# A nanobody against a YdhG-like protein

The target is a YdhG-like domain-containing protein from Actinomycetes.

Target sequence: MNPEVQTLLARQSPAVAETAWRAVGLILELYPDAVVTVDGGDIGFGSGTGYRGLVFVLSPHTSWVTLGLANGATLPDPSGLLQGKGKVHRHVKLHTPSDVDRPALRAVMGEALARQA

Starting nanobody, numbered sequentially along the chain: DVQLVESGGGVVQPGGSLRLSCVASGYTAGLNVMGWYRQAPGKEREKVAHITRDGLKFYADSAKGRFTISRDESKNTVYLQMNSLRPEDTAAYYCRAFDRDRIEDYWGQGTLVTVSS

This is the structural model for those sequences.
């Protein structure tokens, strides 16, 4: 595990840290080969080729964690979970650990990984 | 503390089949994903397949249509059924397990698969 992740999350409130750690676990469950990076307060999960290889990004905030999908704009989103209006990126706000456990979130993340081939 | 033991490797002719098994022991309650990687001589280790506890499966392109991953929760065992084997499938095959709650990876010692006429 990149030790900077622990340093970053230790600075968050207990509630945000709990949600963030649960999201880290979900991402690594689905994407076991992810290269984990920390940059500017964000946790990146990707192939390790810098910005272009990113699949997921976690961004802790005061009262929630943003889960970013670097190429989320083309994903099917039948449950309407994804937010954002840009050409490429989408995101989901995670306010509690139970938001991480939603089956619809796992499904869209799995699709993102399948297309990253 | 988790231990993974692979079995089922061997020598087979092209077009043949093998079934790999990986048995997990120790503290297995938290193992959320198990899977298979392989490494051919002179190449980097690559993902073959993985399966989550709730049955979500992922396959590398090289495995799709020929390999099937399955999991028996009662035995803490993951299987890889390999059909229509080709010489390029020759590799050491490694079992992986991931504990999402502890954020820890576990690897087996590997089982050798050789496909040659």
């Amino acid at each position: 595990m990149n030790p900077e992740v622990q340093t970053l999350l230790a600075r968050q409130s207990p509630a945000v840290a709990e949600t963030a750690w649960r999201a880290v676990g979900l991402i690594l469950e689905l994407y076991p080969d992810a290269v984990v990076t920390v940059d500017g307060g964000d946790i990146g999960f990707g192939s390790g080729t810098g910005y272009r290889g990113l699949v997921f990004v976690l961004s802790p905030h005061t009262s929630w964690v943003t889960l970013g999908l670097a190429n989320g704009a083309t994903l099917p989103d039948p449950s309407g979970l994804l937010q954002g209006k840009g050409k490429v990126h989408r995101h989901v706000k995670l306010h509690t650990p139970s938001d991480v456990d939603r089956p619809a979130l796992r499904a869209v993340m799995g699709e993102a990984l399948a297309r990253q081939a | 503390d988790v231990q993974l033991v692979e079995s089922g490797g061997g020598v087979v002719q092209p077009g043949g089949s093998l079934r790999l098994s990986c048995v997990a022991s120790g503290y297995t309650a938290g193992l959320n994903v198990m899977g298979w990687y392989r490494q051919a001589p002179g190449k980097e280790r690559e993902k073959v397949a993985h399966i989550t506890r709730d049955g979500l499966k992922f396959y590398a392109d090289s495995a799709k249509g020929r390999f099937t991953i399955s999991r028996d929760e009662s035995k803490n065992t993951v299987y890889l059924q390999m059909n229509s084997l080709r010489p390029e499938d020759t590799a050491a095959y490694y079992c992986r397990a991931f504990d999402r709650d502890r954020i820890e990876d576990y690897w087996g010692q590997g089982t050798l698969v050789t496909v040659s006429s």

Every structure and effect described here is a computer prediction, not a measurement.

## CDR3 and the neighbouring loops

The first mutant puts isoleucine in place of the nanobody's Arg100, in CDR3. Basically, this pushes predicted binding downward. A positive charge gives way to a hydrocarbon, but neither design docks convincingly, so no contact explains the drop.

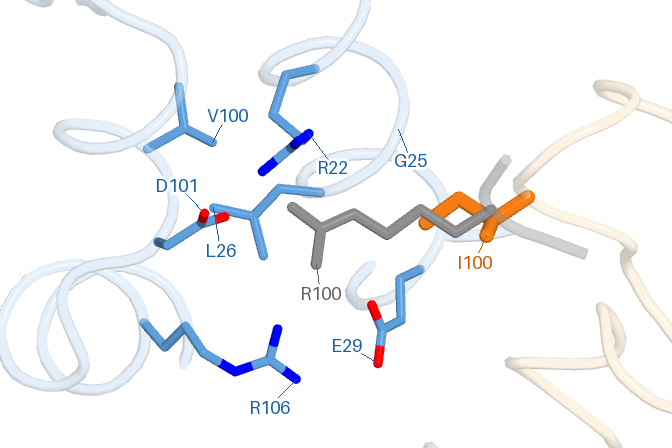
Isoleucine in place of Arg100 near target Arg22, Glu29 and Arg106, with the old side chain gray, the new one orange and target residues blue. Throughout, dashed lines are the polar contacts of just the one model drawn; only those that persist from model to model count as bonds in the text.

Next, CDR3 takes glutamine in place of Arg96, valine in place of Phe98 and isoleucine in place of Arg100. Checked in silico, the combination looks like a downgrade. It removes two positive charges and an aromatic ring, and its position on the target stays uncertain.

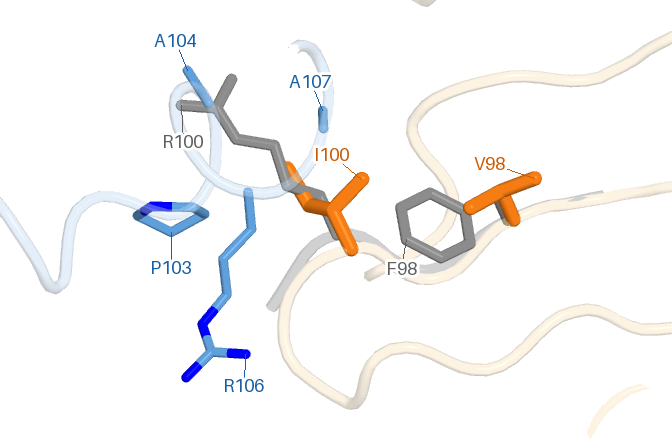
Ile100 and Val98 with target Pro103 and Arg106, the old binder overlaid on the new pose.

With histidine in place of Thr52 in CDR2, plus valine in place of Arg96 and aspartate in place of Ile103, the model reports impaired binding. CDR3 becomes more acidic, but there is still no reliable complex to interpret.

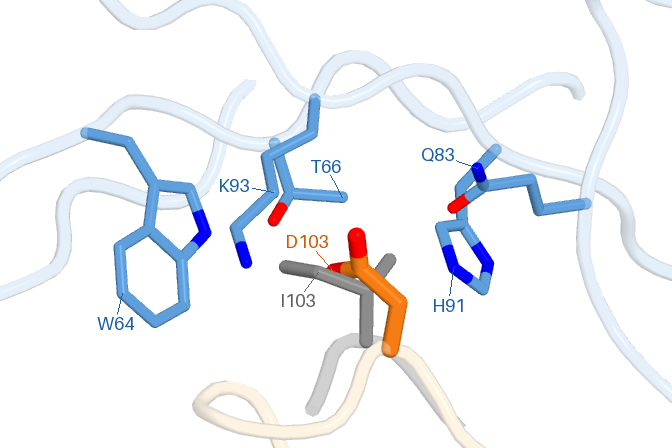
Aspartate in place of Ile103 with target Trp64, His91 and Lys93, the old binder overlaid on the new pose.

Serine in place of Asn32, in CDR1, together with leucine in place of both Arg100 and Ile103, sends predicted binding downward. The docking remains unresolved, and no single edit can be blamed.

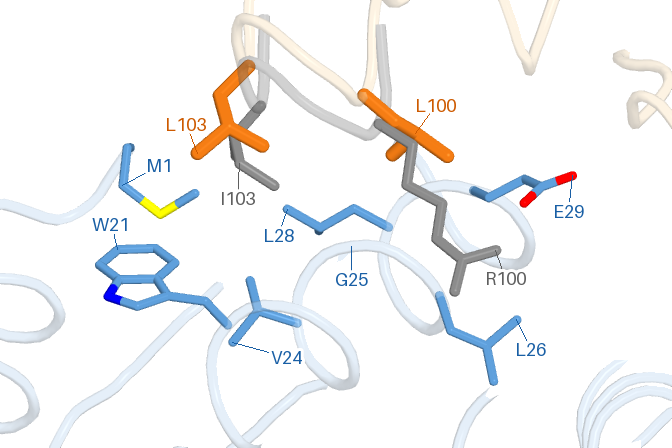
Leu100 and Leu103 with target Trp21, Leu26 and Glu29.

Another mutant has valine in place of His50 in CDR2, phenylalanine in place of Arg100 and leucine in place of Ile103. In silico, it looks like a step back. The added hydrophobic surface finds no dependable site, so the starting design remains the current lead.

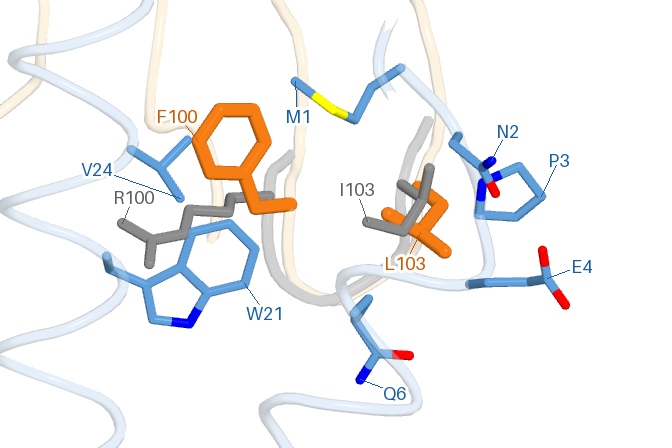
Phe100 and Leu103 with target Met1 and Trp21, the old binder overlaid on the new pose.

## CDR1, CDR2 and the loop tips

For glycine in place of Thr52, the model reports improved binding, and this mutant becomes the current lead. The nanobody now settles onto the target, although Gly52 itself makes no lasting contact. Glycine allows more backbone conformations, but the contacts do not explain the gain.

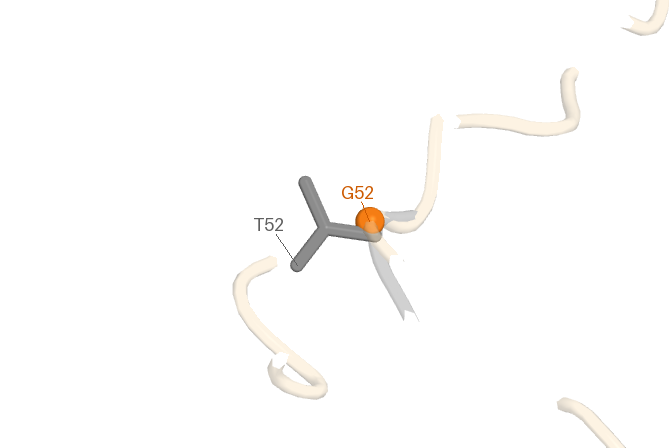
Glycine in place of Thr52, the old binder overlaid on the new pose, with no target residue close enough to draw.

Arginine in place of Gly30, serine in place of Asp99 and isoleucine in place of Glu104 together push predicted binding downward. None of the original residues touches the target consistently, yet the docking becomes unreliable. Altered loop shape or the more positive charge could be responsible.

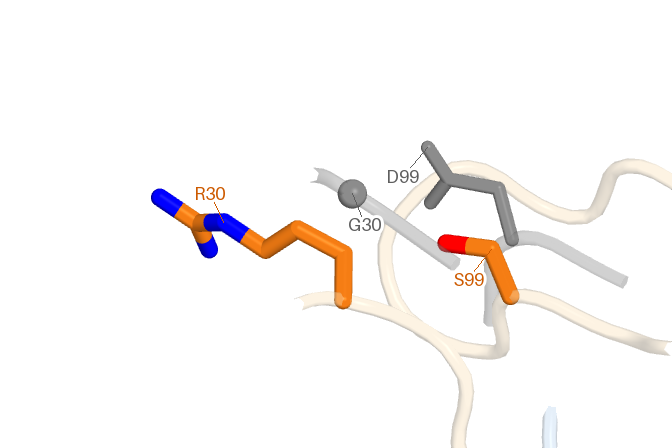
Arg30 and Ser99, with no target residue close enough to draw.

Checked alone in silico, serine in place of Asn32 looks like an upgrade, and it joins the current lead. The asparagine has no stable partner, whereas the serine hydrogen-bonds to target Glu29. Its shorter side chain probably places a donor where the glutamate can use it.

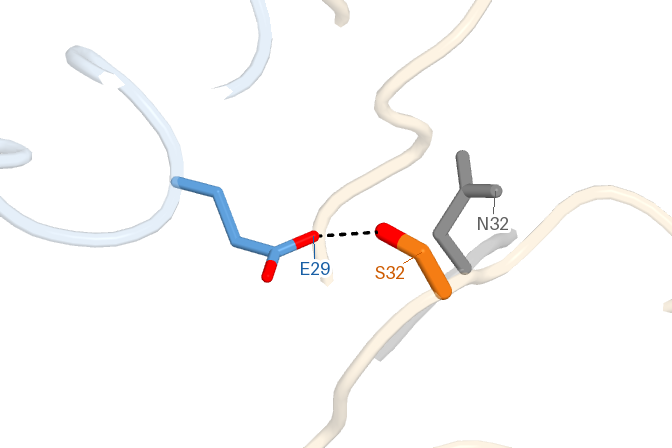
Serine in place of Asn32 beside target Glu29.

With alanine in place of Val33, methionine in place of Leu56 and glutamate in place of the nanobody's Asp101, the model reports improved binding. All three edits carry forward.

Ala33 rests against target Glu29, as the valine does. The other two positions gain partners: Met56 lies against target Pro103 and Arg106, and Glu101 forms a salt bridge with target Arg22. Both new side chains reach farther, which may explain this, though neither edit is tested alone. Meanwhile, the nanobody's Asp54 pairs with target Arg106, and its Phe58 meets target Leu30 and Arg106.

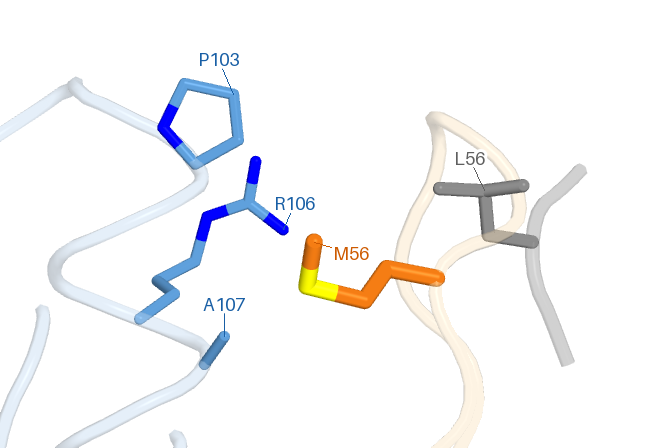
Methionine in place of Leu56 with target Pro103, Arg106 and Ala107.

## The surface around target Glu29

Histidine in place of Arg96, leucine in place of Phe98 and tyrosine in place of Arg100 push predicted binding sharply downward. In the current lead, Arg96 hydrogen-bonds to the backbone of target Leu28 and Glu29 and leans on Glu29 and Pro32. Phe98 covers target Leu28 and Glu29. Arg100 lies along target Gly25 and Leu26 and forms a salt bridge with Glu29, despite the like charge of target Arg106 nearby. Replacing all three disturbs much of the grip on this helix, and no trustworthy pose survives.

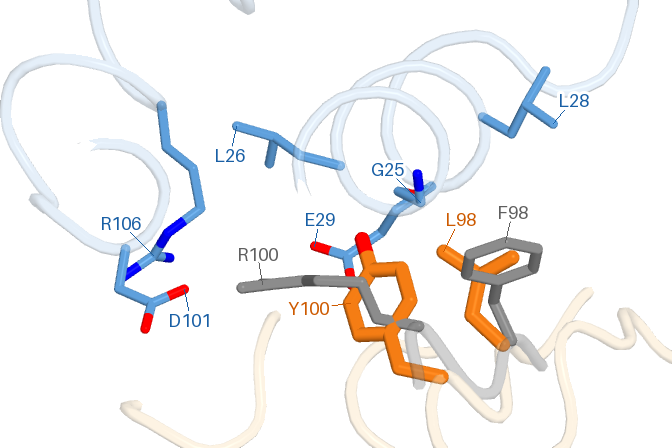
Tyr100 and Leu98 with target Leu28, Glu29 and Arg106, the mutant overlaid on the earlier pose.

Checked in silico, lysine in place of Arg96 looks like a major downgrade. The charge is preserved, yet the model can no longer place the nanobody. This particular pose seems to depend on arginine's broad guanidinium group, which can donate hydrogen bonds to neighbouring backbone carbonyls.

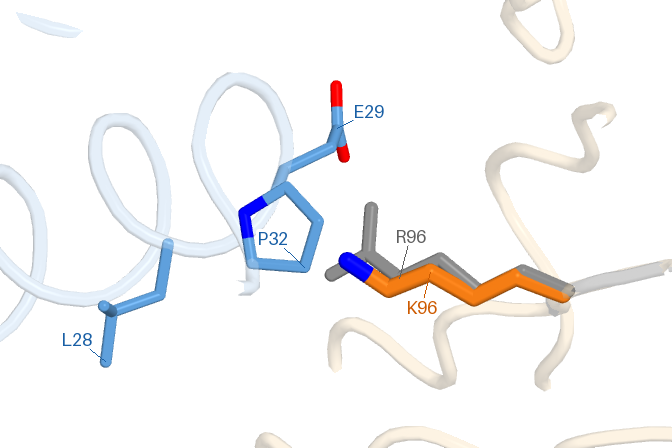
Lysine in place of Arg96 with target Leu28, Glu29 and Pro32, the mutant overlaid on the earlier pose.

For methionine in place of Phe58, tryptophan in place of Arg96 and alanine in place of Asp105, the model reports impaired binding. The complex holds, with fewer attachments. Trp96 still touches target Glu29 and Pro32 but lacks the backbone hydrogen bonds. Met58 keeps target Leu30 and Gly110 but loses Arg106. Ala105 gives up a glancing contact with target Pro32, and the nanobody's Met56 leaves target Pro103.

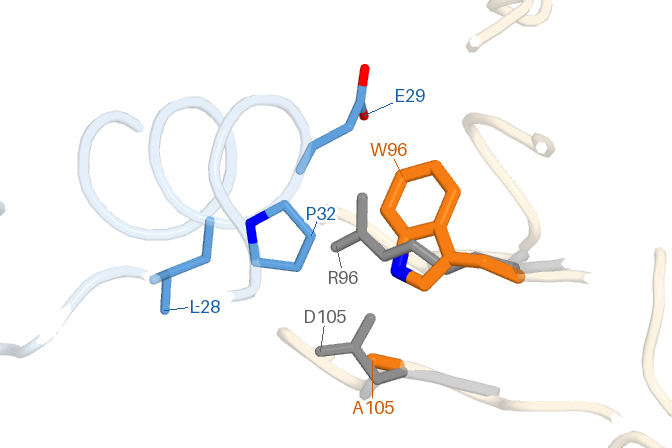
Trp96 and Ala105 with target Leu28, Glu29 and Pro32.

Valine in place of Ile103 drives predicted binding far downward. The isoleucine fits against target Trp21, Val24 and Gly25, while the valine mutant has no secure docking. Valine is only one carbon smaller, suggesting that reach into this hydrophobic patch matters.

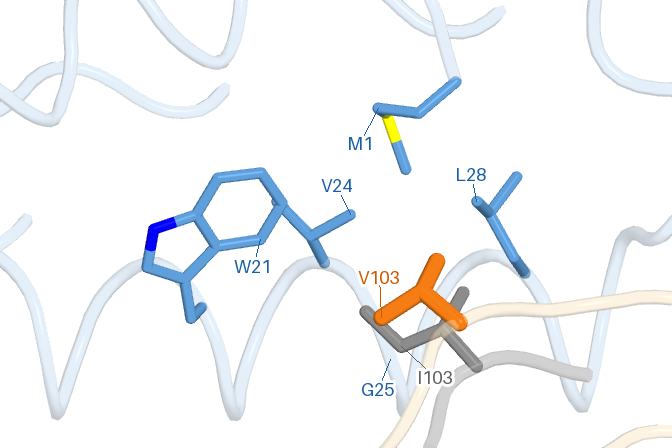
Valine in place of Ile103 with target Trp21, Val24 and Gly25.

Checked in silico, valine in place of His50, proline in place of Arg96 and isoleucine in place of Arg100 look like a severe downgrade. The pose is lost, and with it His50's contact with target Leu30, Arg96's hydrogen bonds and Arg100's salt bridge. None of the replacements has a polar side chain, and proline may also distort the base of CDR3.

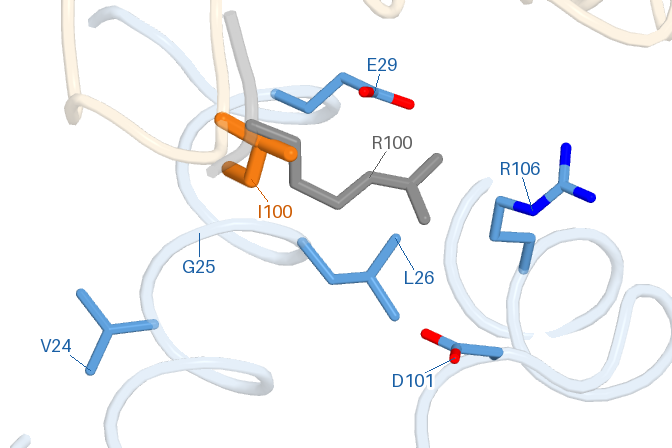
Isoleucine in place of Arg100 with target Gly25, Glu29 and Arg106, the mutant overlaid on the earlier pose.

With serine in place of Ala29 in CDR1, threonine in place of Gly52 and lysine in place of Arg96, the model reports improved binding. This mutant becomes the current lead, although it undoes the glycine edit and includes a lysine that fares badly alone.

The pose shifts. Lys96 only grazes target Pro32, and Ser29 makes no lasting contact, but Thr52 now sits against target Glu29. The nanobody's His50 hydrogen-bonds to that glutamate's backbone, and framework Lys47 forms a salt bridge with target Asp33. Ser32 trades its hydrogen bond for packing against target Glu29, while the nanobody's Ala33 and Tyr37 lose their contacts with target Glu29 and Pro32, respectively. The new polar links plausibly make up for those of Arg96, but no single edit can take the credit.

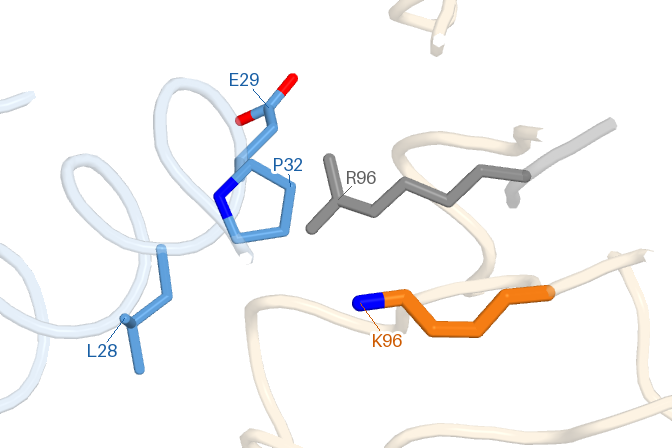
Lysine in place of Arg96 with target Leu28, Glu29 and Pro32.

## The flanking charges and hydrophobic patches

Alanine in place of Thr52, tryptophan in place of Asp54 and glutamine in place of Glu101 push predicted binding steeply downward. Ala52 still touches target Glu29. Trp54 spreads over target Leu26, Glu29 and Arg106, removing the aspartate's repulsion from Glu29 but also its salt bridge with Arg106. Gln101 loses the bridge to target Arg22, and the nanobody's Met56 leaves target Leu30. New hydrogen bonds from the nanobody's Tyr37 and Arg53 do not compensate, which suggests that the charge pairs matter more.

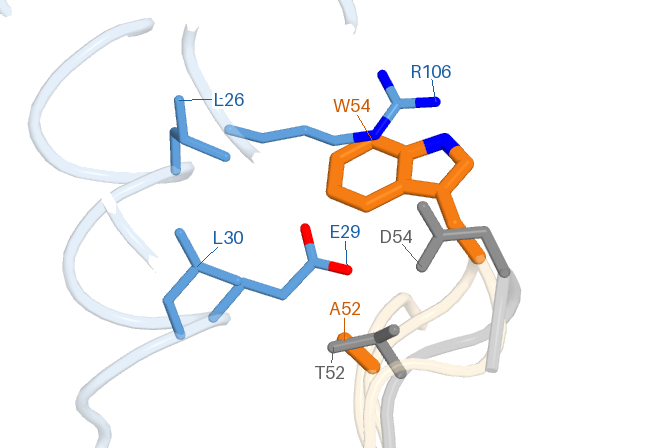
Trp54 and Ala52 with target Leu26, Glu29 and Arg106.

Checked in silico, isoleucine in place of Met34 looks like a wash, and the current lead stays. Neither version of this CDR1 residue engages the target consistently.

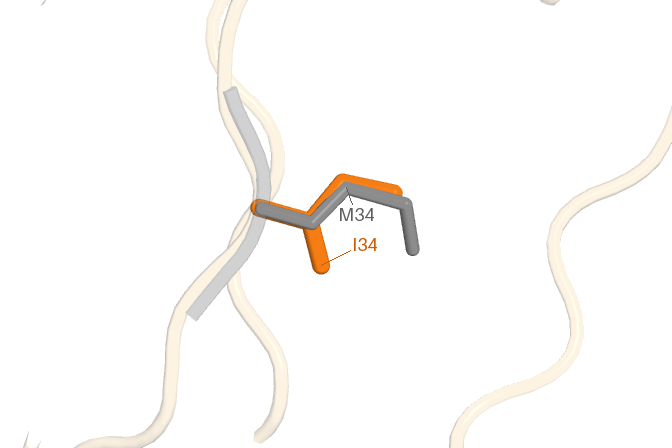
Isoleucine in place of Met34, with no target residue close enough to draw.

For methionine in place of Phe98, the model reports greatly impaired binding. Methionine still touches target Leu28 and Glu29, but the nanobody's Arg100 loses its packing against target Glu29, and Ile103 loses target Val24. Tyr37 and Arg53 again gain hydrogen bonds, to target Asp33 and Glu29. The rigid ring may brace its CDR3 neighbours in a way that a flexible chain cannot.

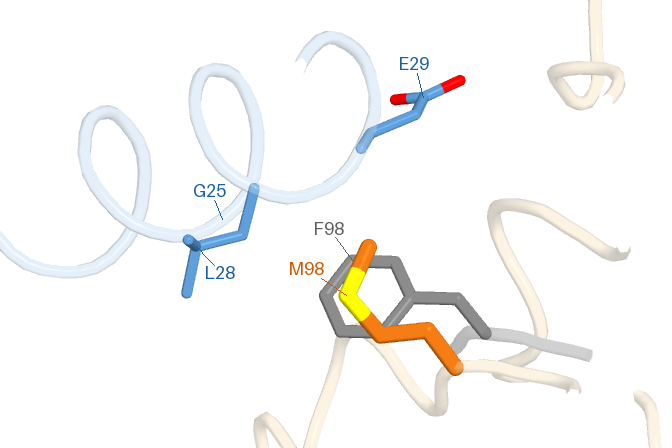
Methionine in place of Phe98 with target Gly25, Leu28 and Glu29.

Isoleucine in place of both Leu31 and Lys57, with leucine in place of Ile103, leaves predicted binding about where it is, so the edits are not kept. Positions 31 and 57 stay out of steady contact. Leu103 retains target Trp21 but loses Val24 and Gly25, hinting that reaching the tryptophan is what counts most here.

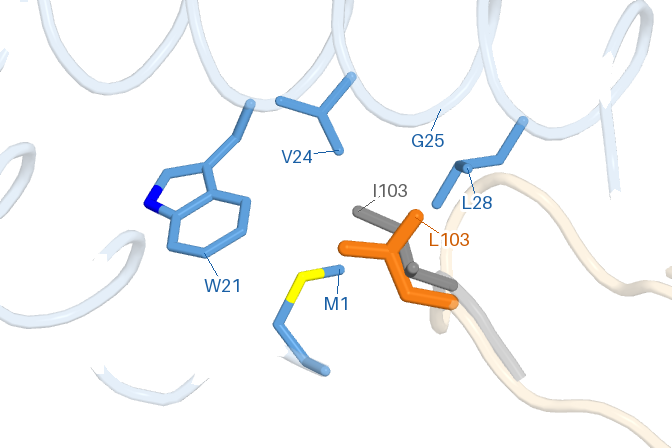
Leucine in place of Ile103 with target Trp21, Val24 and Gly25.

## What the target wants from a binder

The best design carries Ser29, Ser32, Ala33, Met56, Lys96 and Glu101, with the original Thr52 restored. It has a confidently modelled interface and is predicted to bind far better than the start.

Its sequence: DVQLVESGGGVVQPGGSLRLSCVASGYTSGLSAMGWYRQAPGKEREKVAHITRDGMKFYADSAKGRFTISRDESKNTVYLQMNSLRPEDTAAYYCKAFDRERIEDYWGQGTLVTVSS

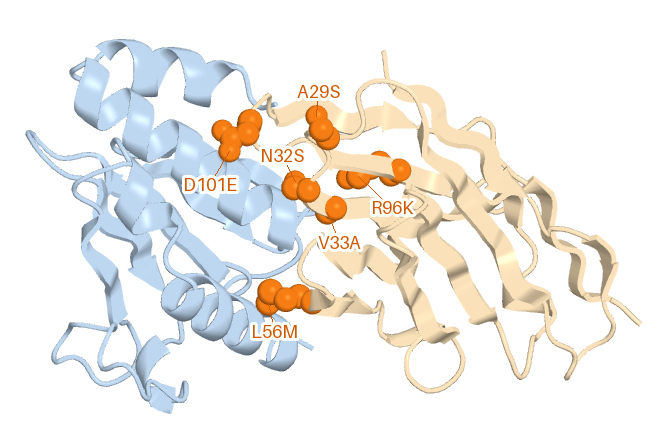
The final complex, with the target pale blue, the binder pale orange and side chains that differ from the start as orange spheres.

The predictions favor a binder that surrounds target Glu29. The nanobody's small polar Ser32 and Thr52 pack against it, His50 hydrogen-bonds to its backbone, and Arg100 supplies the opposite charge while also pairing with target Asp101. Around this centre, they favor acidic residues at binder positions 54 and 101, facing target Arg106 and Arg22, and a basic one at 47, facing target Asp33.

Hydrophobic contacts complete the modelled interface: an aromatic ring at binder position 98 against target Leu28, isoleucine or perhaps leucine at 103 against target Trp21, and Met56 and Phe58 against target Leu30.

The predictions argue against shortening position 103, exchanging the ring at 98 for a flexible chain, or trading salt bridges for bulk. They also argue against removing Arg96's backbone hydrogen bonds unless, as in the shifted pose, other polar contacts take over.